# Design review: a minibinder against endoribonuclease YbeY

Target, YbeY from an Alphaproteobacteria bacterium: MHIDITIEEGAWHAELPDIESLTQKILEKARQHPDISANLNGHANSEVSITLSGDEFVRNLNREYRGKNKPTNVLSFPLTEDGDFSTDIGLLSLGDIIMAYETVKQESQEQKKNFRDHYAHLLIHGFLHLLHYDHEENDEAENMERLEAEILGTLKISNPYEKTDETEAIM

Starting binder, 69 residues: GMSAAEKLEFLAEMLRAGLIMDEDFAEIQELIETYERRGDLSEAQERALRRLTRRGRIILMAKRSKAYR

A model of the two together, with the target as the first chain:
């Protein structure tokens, strides 16, 4: 899988000097999950675009172009329609994930989470949205949370949805 | 990927469509003018062009599709 990373906010690199290699590792682990691999129908030539930005750009996207006046940690914009992964042997562009440093940092502090672990969770969450996983219904949410926890487990990160770890960011 | 000329043509189209953030407008215009005059961009200008092209694609997708969080 080809992963294209743009860092617009230098605080990302200052916080995580290895963020490029970390991002590649996280998404390769996610790609290797049996459900994800099956969803992509073994499509070897996929691409994901990651933009590591700040609150200003993400809030502007939400307000100006999405009609949503809410702070947000991550936005995902799929380029594919659900079920479109089976017919293309060329490069499959899955879409864009945009992350806001200040919101992600604040959330990790408020929830008493390691910043690196919180980043990994949100990146996986955004990636699952590019594959048309969603959480609008309870059973969808449970399935998406299960996948997130399983992938995070391969990275030795504890399940963020455990009831004893109380505060979770809204996603 | 896209060449510098292709990126600048994309950004020029986004400018004409009014799909550029106000904060990016002057920088995009300066890059277009520099390339038209010189046929080349500095290393710093190439980095700015990649960044601005990415932002333009995100804005286009935000306008066209459902975002997820």
């Amino acid at each position: 899988m080809h992963i294209d990373i743009t860092i617009e906010e230098g605080a990302w690199h200052a916080e995580l000097p290895d963020i490029e290699s970390l991002t590649q590792k996280i998404l390769e682990k996610a790609r290797q999950h049996p459900d994800i691999s099956a969803n992509l129908n073994g499509h070897a030539n996929s691409e994901v675009s990651i933009t590591l930005s700040g609150d200003e750009f993400v809030r502007n996207l939400n307000r100006e172009y999405r009609g949503k006046n809410k702070p947000t940690n991550v936005l995902s914009f799929p380029l594919t329609e659900d079920g479109d992964f089976s017919t293309d042997i060329g490069l499959l562009s899955l879409g864009d994930i945009i992350m806001a440093y200040e919101t992600v940092k604040q959330e990790s502090q408020e929830q008493k989470k390691n910043f690196r672990d919180h980043y990994a969770h949100l990146l996986i969450h955004g990636f699952l949205h590019l594959l048309h996983y969603d959480h609008e219904e309870n059973d969808e949410a449970e399935n998406m949370e299960r996948l997130e926890a399983e992938i995070l487990g391969t990275l030795k990160i504890s399940n963020p949805y455990e009831k004893t770890d109380e505060t979770e960011a809204i996603m | 990927g896209m060449s510098a000329a292709e990126k600048l043509e994309f950004l020029a189209e986004m400018l004409r469509a009014g799909l550029i953030m106000d904060e990016d407008f002057a920088e995009i215009q300066e890059l277009i003018e520099t390339y038209e005059r010189r046929g080349d961009l500095s290393e710093a200008q190439e980095r700015a062009l990649r960044r601005l092209t990415r932002r333009g694609r995100i804005i286009l997708m935000a306008k066209r599709s459902k975002a997820y969080r």

The site on the target ran from a strand surface bearing D4, T6 and E8, across a hydrophobic patch around F57, L61, Y65, F77 and I98, to a cluster of histidines, H125, H129 and H135. The binder laid its third helix over the strands and the patch, with its loop residue M21 alongside, and its C-terminal tail reached the histidines.

All structures and effects on binding described here were computed, not measured. Each variant was built on the current lead, initially the starting binder, and compared with it.

## Y35->L + Y68->A

With Y35->L + Y68->A, predicted binding persisted about unchanged, and the lead was kept. Binder position 35, in the second helix, had no stable contact with the target in either form. In the tail, Y68 had rested against target P78, H129 and D134 and shared a backbone hydrogen bond with S76. Alanine kept none of this, and the salt bridge from binder K66 to target E136 also disappeared. These contacts appeared dispensable.

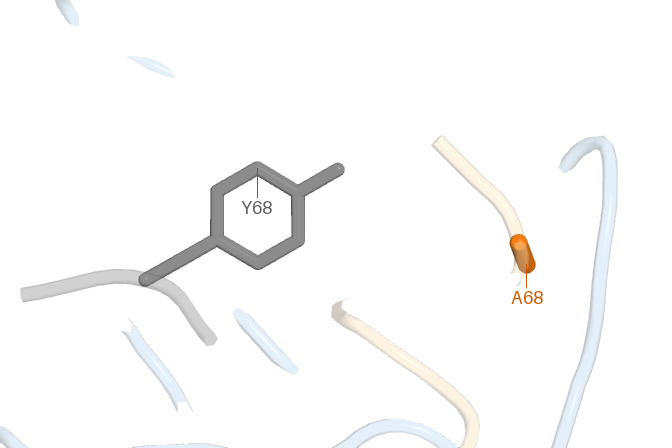
Y68->A, with the old binder laid onto the new pose, the old side chain gray and the new one orange; target residues, blue in close-ups, were too distant to draw. These views use one predicted model apiece and draw its polar contacts as dashes; a bond that most other predictions lack is treated as absent in the text.

## R55->G + I58->L

When assessed, R55->G + I58->L was predicted to underperform the current lead by a wide margin. In the third helix, R55 had formed a salt bridge with target E8 and leaned on F57, while I58 sat among target T51, F57, L61, D96 and I98. The variant could not be placed reliably. Glycine removes the side chain and tends to destabilize helices, and leucine branches differently from isoleucine, so either could have been responsible.

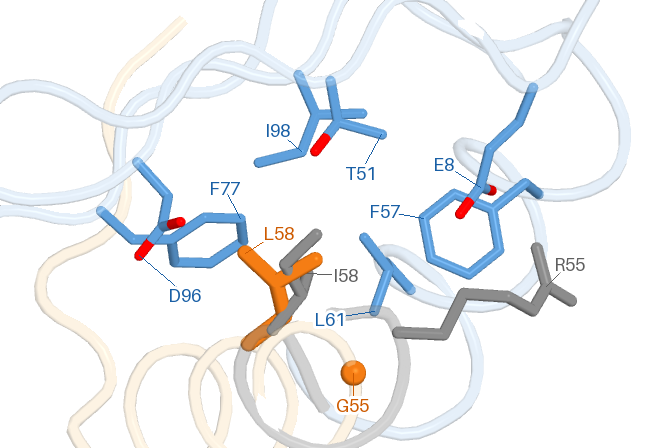
R55->G + I58->L, with target E8, T51, F57, L61, F77, D96 and I98.

## R55->M + I59->T

Carrying R55->M + I59->T, the binder was predicted to hold the target more loosely, and its placement was uncertain. Methionine retained a long side chain but could not reproduce the salt bridge to target E8. A helical turn later, threonine put a smaller, polar group where binder I59 had touched target Y65. Lost charge pairing and poorer hydrophobic packing were both plausible causes.

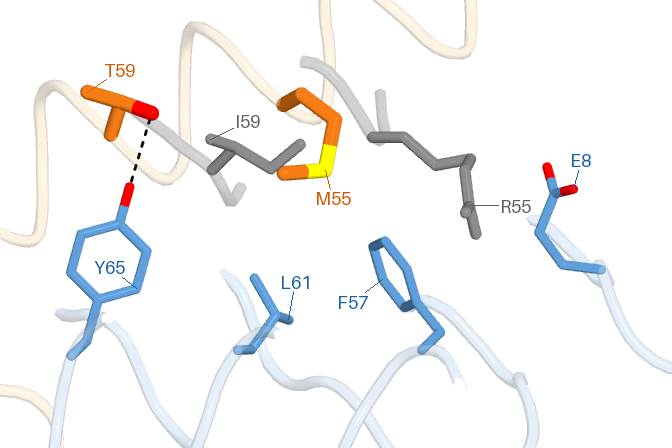
R55->M + I59->T, with target E8, F57, L61 and Y65.

## I58->A + R69->K

Variant I58->A + R69->K was predicted to be strongly affinity-lowering and gave no dependable model of the complex. Alanine removed most of the binder side chain at the center of the hydrophobic patch. The binder's terminal R69 had hydrogen-bonded to target T72 and, through its backbone, to the histidine cluster; lysine kept the charge but not the guanidinium group. An underfilled patch seemed likely, although the two effects were not separated.

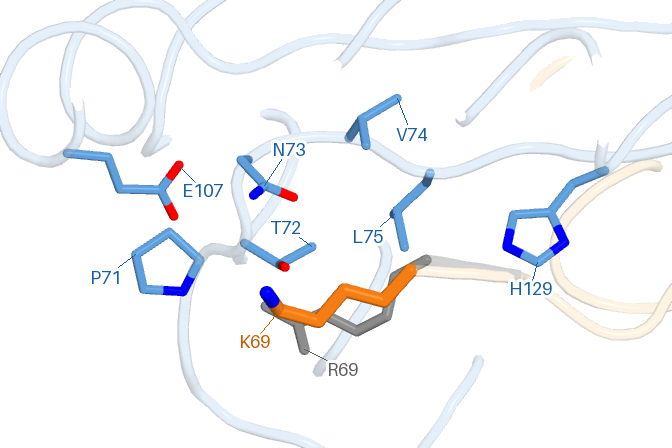
R69->K, with target P71 through L75, E107 and H129.

## A67->L + R69->L

As a result of A67->L + R69->L, predicted affinity decreased. In the binder's tail, A67 had fitted against target R66 and F77, where leucine may have been too bulky. Leucine at binder position 69 could offer no side-chain hydrogen bond to target T72. Without a trustworthy bound structure, both explanations remained tentative.

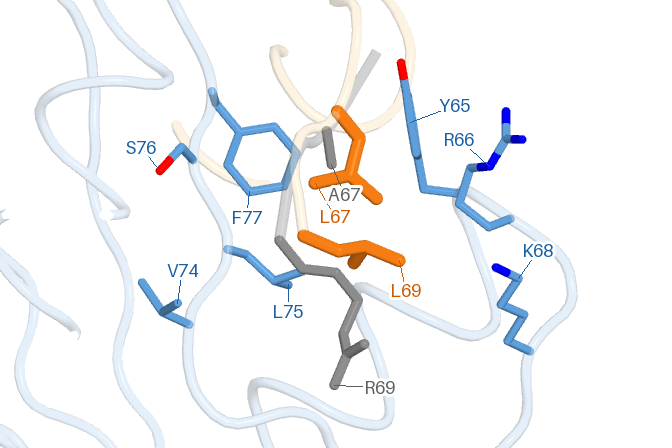
A67->L + R69->L, with target Y65, R66, K68 and V74 through F77.

## R54->L + A62->V

For R54->L + A62->V, computed binding deteriorated relative to the current lead, and no clear binding mode emerged. Binder R54 had made a salt bridge with target D4 and a hydrogen bond with T6, neither possible for a leucine side chain. Further along the helix, A62 had nestled against target Y65 and F77. Valine, larger and less suited to helices, may have crowded those rings.

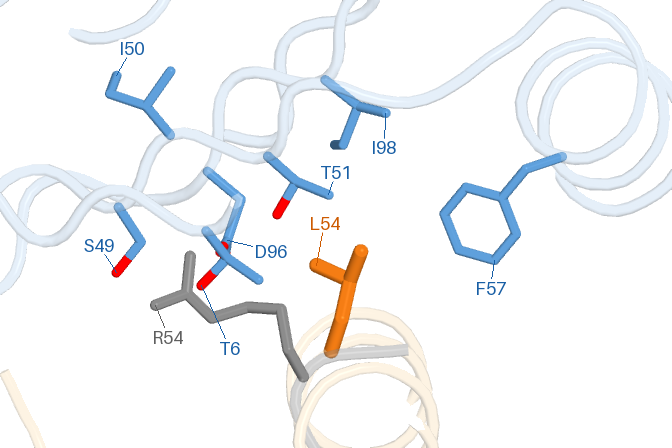
R54->L, with target T6, S49, I50, T51, F57, D96 and I98.

## K66->Y + Y68->S

On assessment, K66->Y + Y68->S was predicted to perform much like the current lead, and it was not adopted. Tyrosine at binder position 66 gave up the salt bridge to target E136 and only grazed target R66. Serine at 68 retained just the contact with target H129, while binder M61 picked up target D96. Again, neither original tail side chain looked essential.

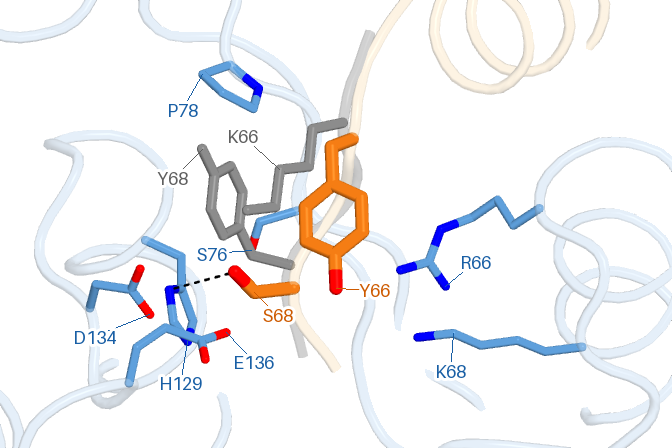
K66->Y + Y68->S, with target R66, K68, S76, P78, H129, D134 and E136.

## R55->G + M61->F

With R55->G + M61->F, the binder was expected to bind far more loosely, and its position on the target was unresolved. Glycine again removed the helix's charged partner for target E8. Binder M61 had lain against target F77 and L79, where a rigid ring might fit less easily than flexible methionine. Both variants containing R55->G fell sharply, which cast suspicion on that mutation without isolating it.

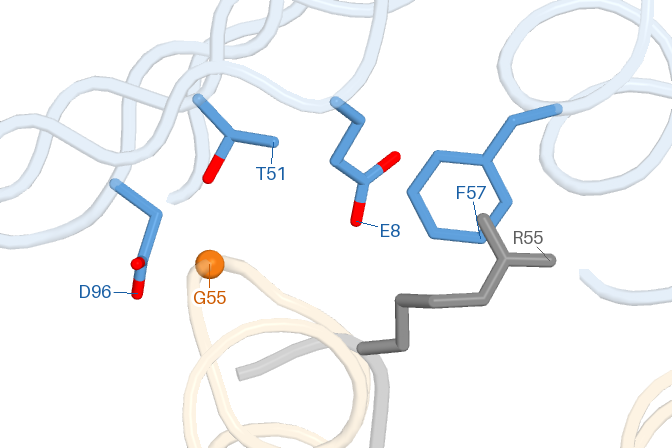
R55->G, with the variant laid onto the earlier design's pose beside target E8, T51, F57 and D96.

## R51->N + I59->K

Variant R51->N + I59->K was computed to be sharply affinity-lowering. In the third helix, R51 had reached target E8 and I59 had met target Y65. The new contacts could not be established. Shorter, neutral asparagine may have fallen short of the glutamate, while lysine brought a charge to a position that had supplied nonpolar packing.

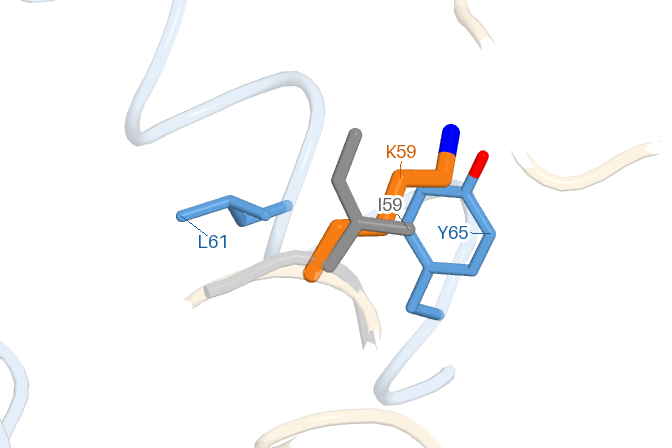
I59->K, with the variant laid onto the earlier design's pose beside target L61 and Y65.

## L19->I + I58->V

Following L19->I + I58->V, modelled affinity decreased, with no reliable bound arrangement. Binder L19, in a loop, had only brushed target Y65, whereas I58 was surrounded by the hydrophobic patch. Valine is one carbon smaller than isoleucine, so looser packing was a reasonable inference, though an effect on the loop could not be excluded.

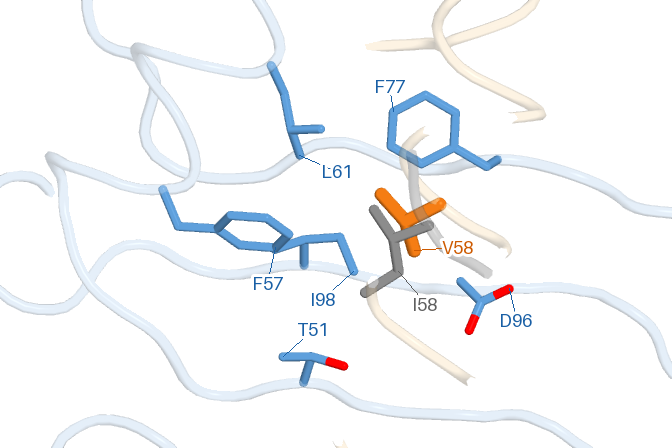
I58->V, with target T51, F57, L61, F77, D96 and I98.

## A44->E + K66->R

For A44->E + K66->R, predicted binding stayed about level, so the starting binder remained the current lead. Position 44, in its third helix, made no lasting target contact before or after. The new arginine at binder position 66 lost the salt bridge to target E136 despite keeping the charge, and merely skimmed target S76 and P78. That bridge again seemed to contribute little.

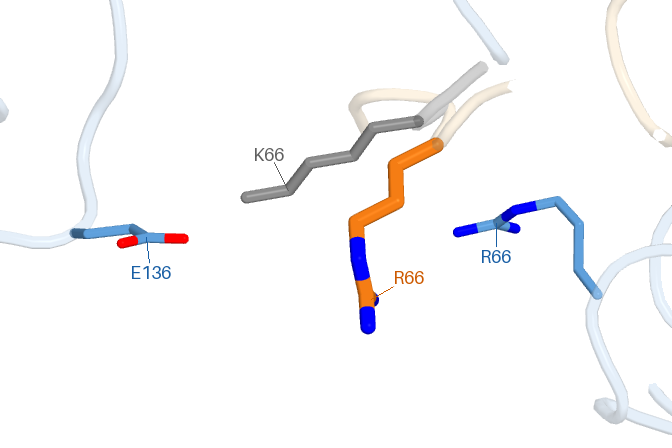
Binder K66->R, with target R66 and E136.

## M21->F + R69->H

When assessed, M21->F + R69->H was predicted to outperform the current lead by a large margin, and both mutations were carried forward. In the binder's loop, phenylalanine kept methionine's contacts with target F57, N60 and L61 and extended to E64. Its broad ring plausibly covered that helical face better.

At the binder's terminus, histidine preserved the hydrogen bond to target T72 and the backbone bonds to the histidine cluster, adding a hydrogen bond to target N73 and packing against target R66. Elsewhere, binder E23 met target E56, binder M61 met target D96, and binder S65 hydrogen-bonded to the backbone of target P78. Either mutation, or both, could have driven the gain.

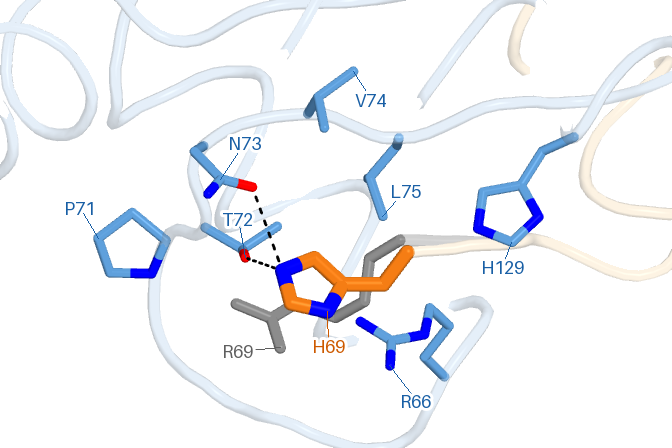
R69->H, with target R66, P71 through L75 and H129.

## R54->Y + H69->A

Given R54->Y + H69->A, the binder was predicted to bind more loosely than the new lead. In that lead, R54 had formed salt bridges with target D4 and D96 and a hydrogen bond with S49. Tyrosine traded these for packing against target T6 and T51 and a hydrogen bond to T51. Alanine at binder position 69 kept the backbone bonds to the histidines but lost target T72 and N73. The missing polar interactions probably outweighed the new contacts, which included binder S65 against target F77 and binder A67 against target Y65.

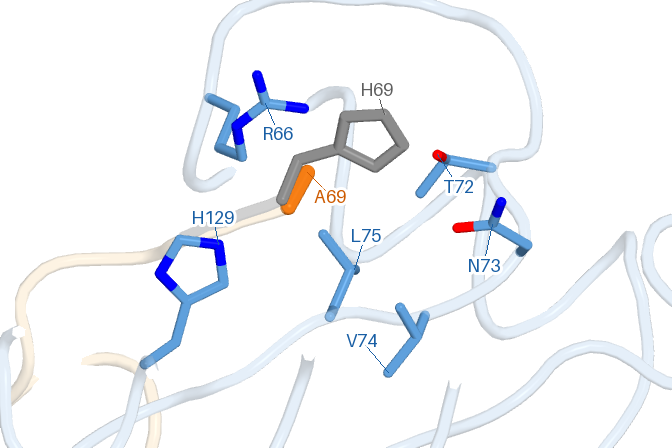
H69->A, with target R66, T72 through L75 and H129.

## R55->M + A67->E

Variant R55->M + A67->E was predicted to be severely affinity-lowering and could not be positioned with confidence. Methionine once more removed the helix's salt bridge to target E8. Glutamate at binder position 67 might in principle have paired with target R66, but it also put bulk and charge where alanine had lain against target F77. Like the earlier leucine, it may have been too large.

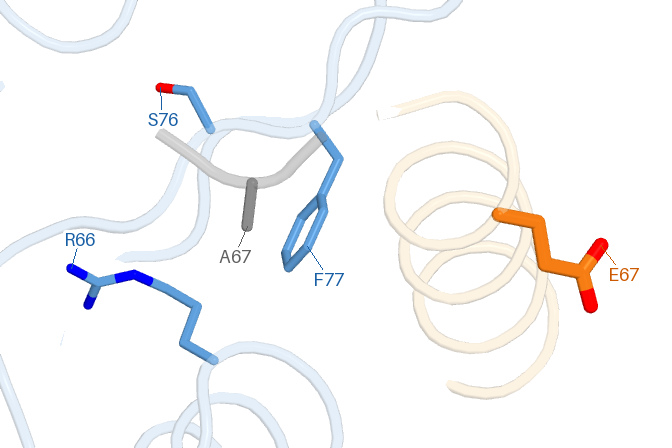
A67->E, with the variant laid onto the earlier design's pose beside target R66, S76 and F77.

## R47->E + S65->Q

As a result of R47->E + S65->Q, predicted affinity increased, and this variant became the current lead. Binder position 47, in the third helix, had no persistent target contact as either residue. In the tail, glutamine hydrogen-bonded to the backbone of target P78, just as serine had. Binder R51 gained packing against target T6, but the contacts did not clearly explain the improvement.

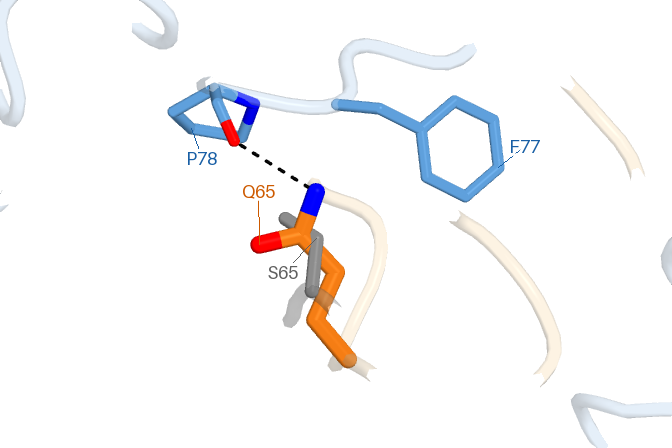
S65->Q, with target F77 and P78.

## F21->S + Y68->S

With F21->S + Y68->S, computed binding deteriorated greatly, and the current lead was kept. Binder F21 had by then covered target F57, N60, L61, E64 and Y65, while binder Y68 had engaged target S76, P78, H129 and D134. Neither serine held a stable contact. Binder E23 also lost its hydrogen bond to target N60, and binder K66 shifted from target E136 to E64 and Y65. Because Y68->S had been tolerated earlier, losing the F21 ring was the likelier cause, although the surrounding sequence differed.

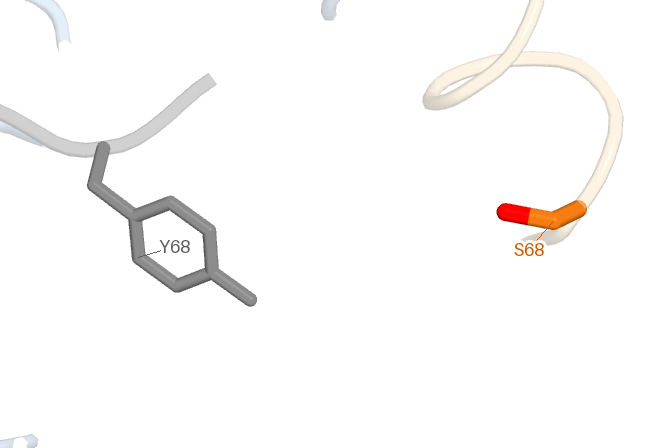
Y68->S, with the old binder laid onto the new pose and no target residue near enough to draw.

## The resulting design

The best design was the starting binder with M21->F + R47->E + S65->Q + R69->H. It was predicted to bind far better than the start, and its interface was modelled with confidence.

Final sequence: GMSAAEKLEFLAEMLRAGLIFDEDFAEIQELIETYERRGDLSEAQEEALRRLTRRGRIILMAKRQKAYH

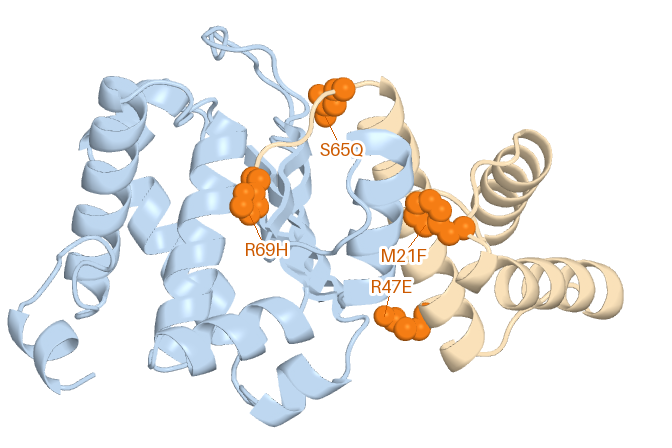
The whole final complex, with the target pale blue, the binder pale orange and side chains that differ from the start as orange spheres.

## What this target wanted from a binder

The predictions favored close hydrophobic coverage of target F57, L61 and Y65, supplied by an aromatic ring at binder position 21 and isoleucines at 58 and 59. Beside that patch they favored binder arginines at 51, 54 and 55, facing target D4, E8 and D96. Alanine appeared to suit binder positions 62 and 67, both against target F77. The best tail carried Q65 and ended in H69, whose side chain bonded to target T72 and N73 while its backbone engaged the histidine cluster. Binder positions 35, 44, 66 and 68 tolerated the substitutions tried.

The predictions disfavored variants that removed those arginines, shrank or reshaped binder I58, put polar residues at binder positions 21 or 59, or enlarged either alanine. Since mutations always came in pairs, each single-position preference remained an inference.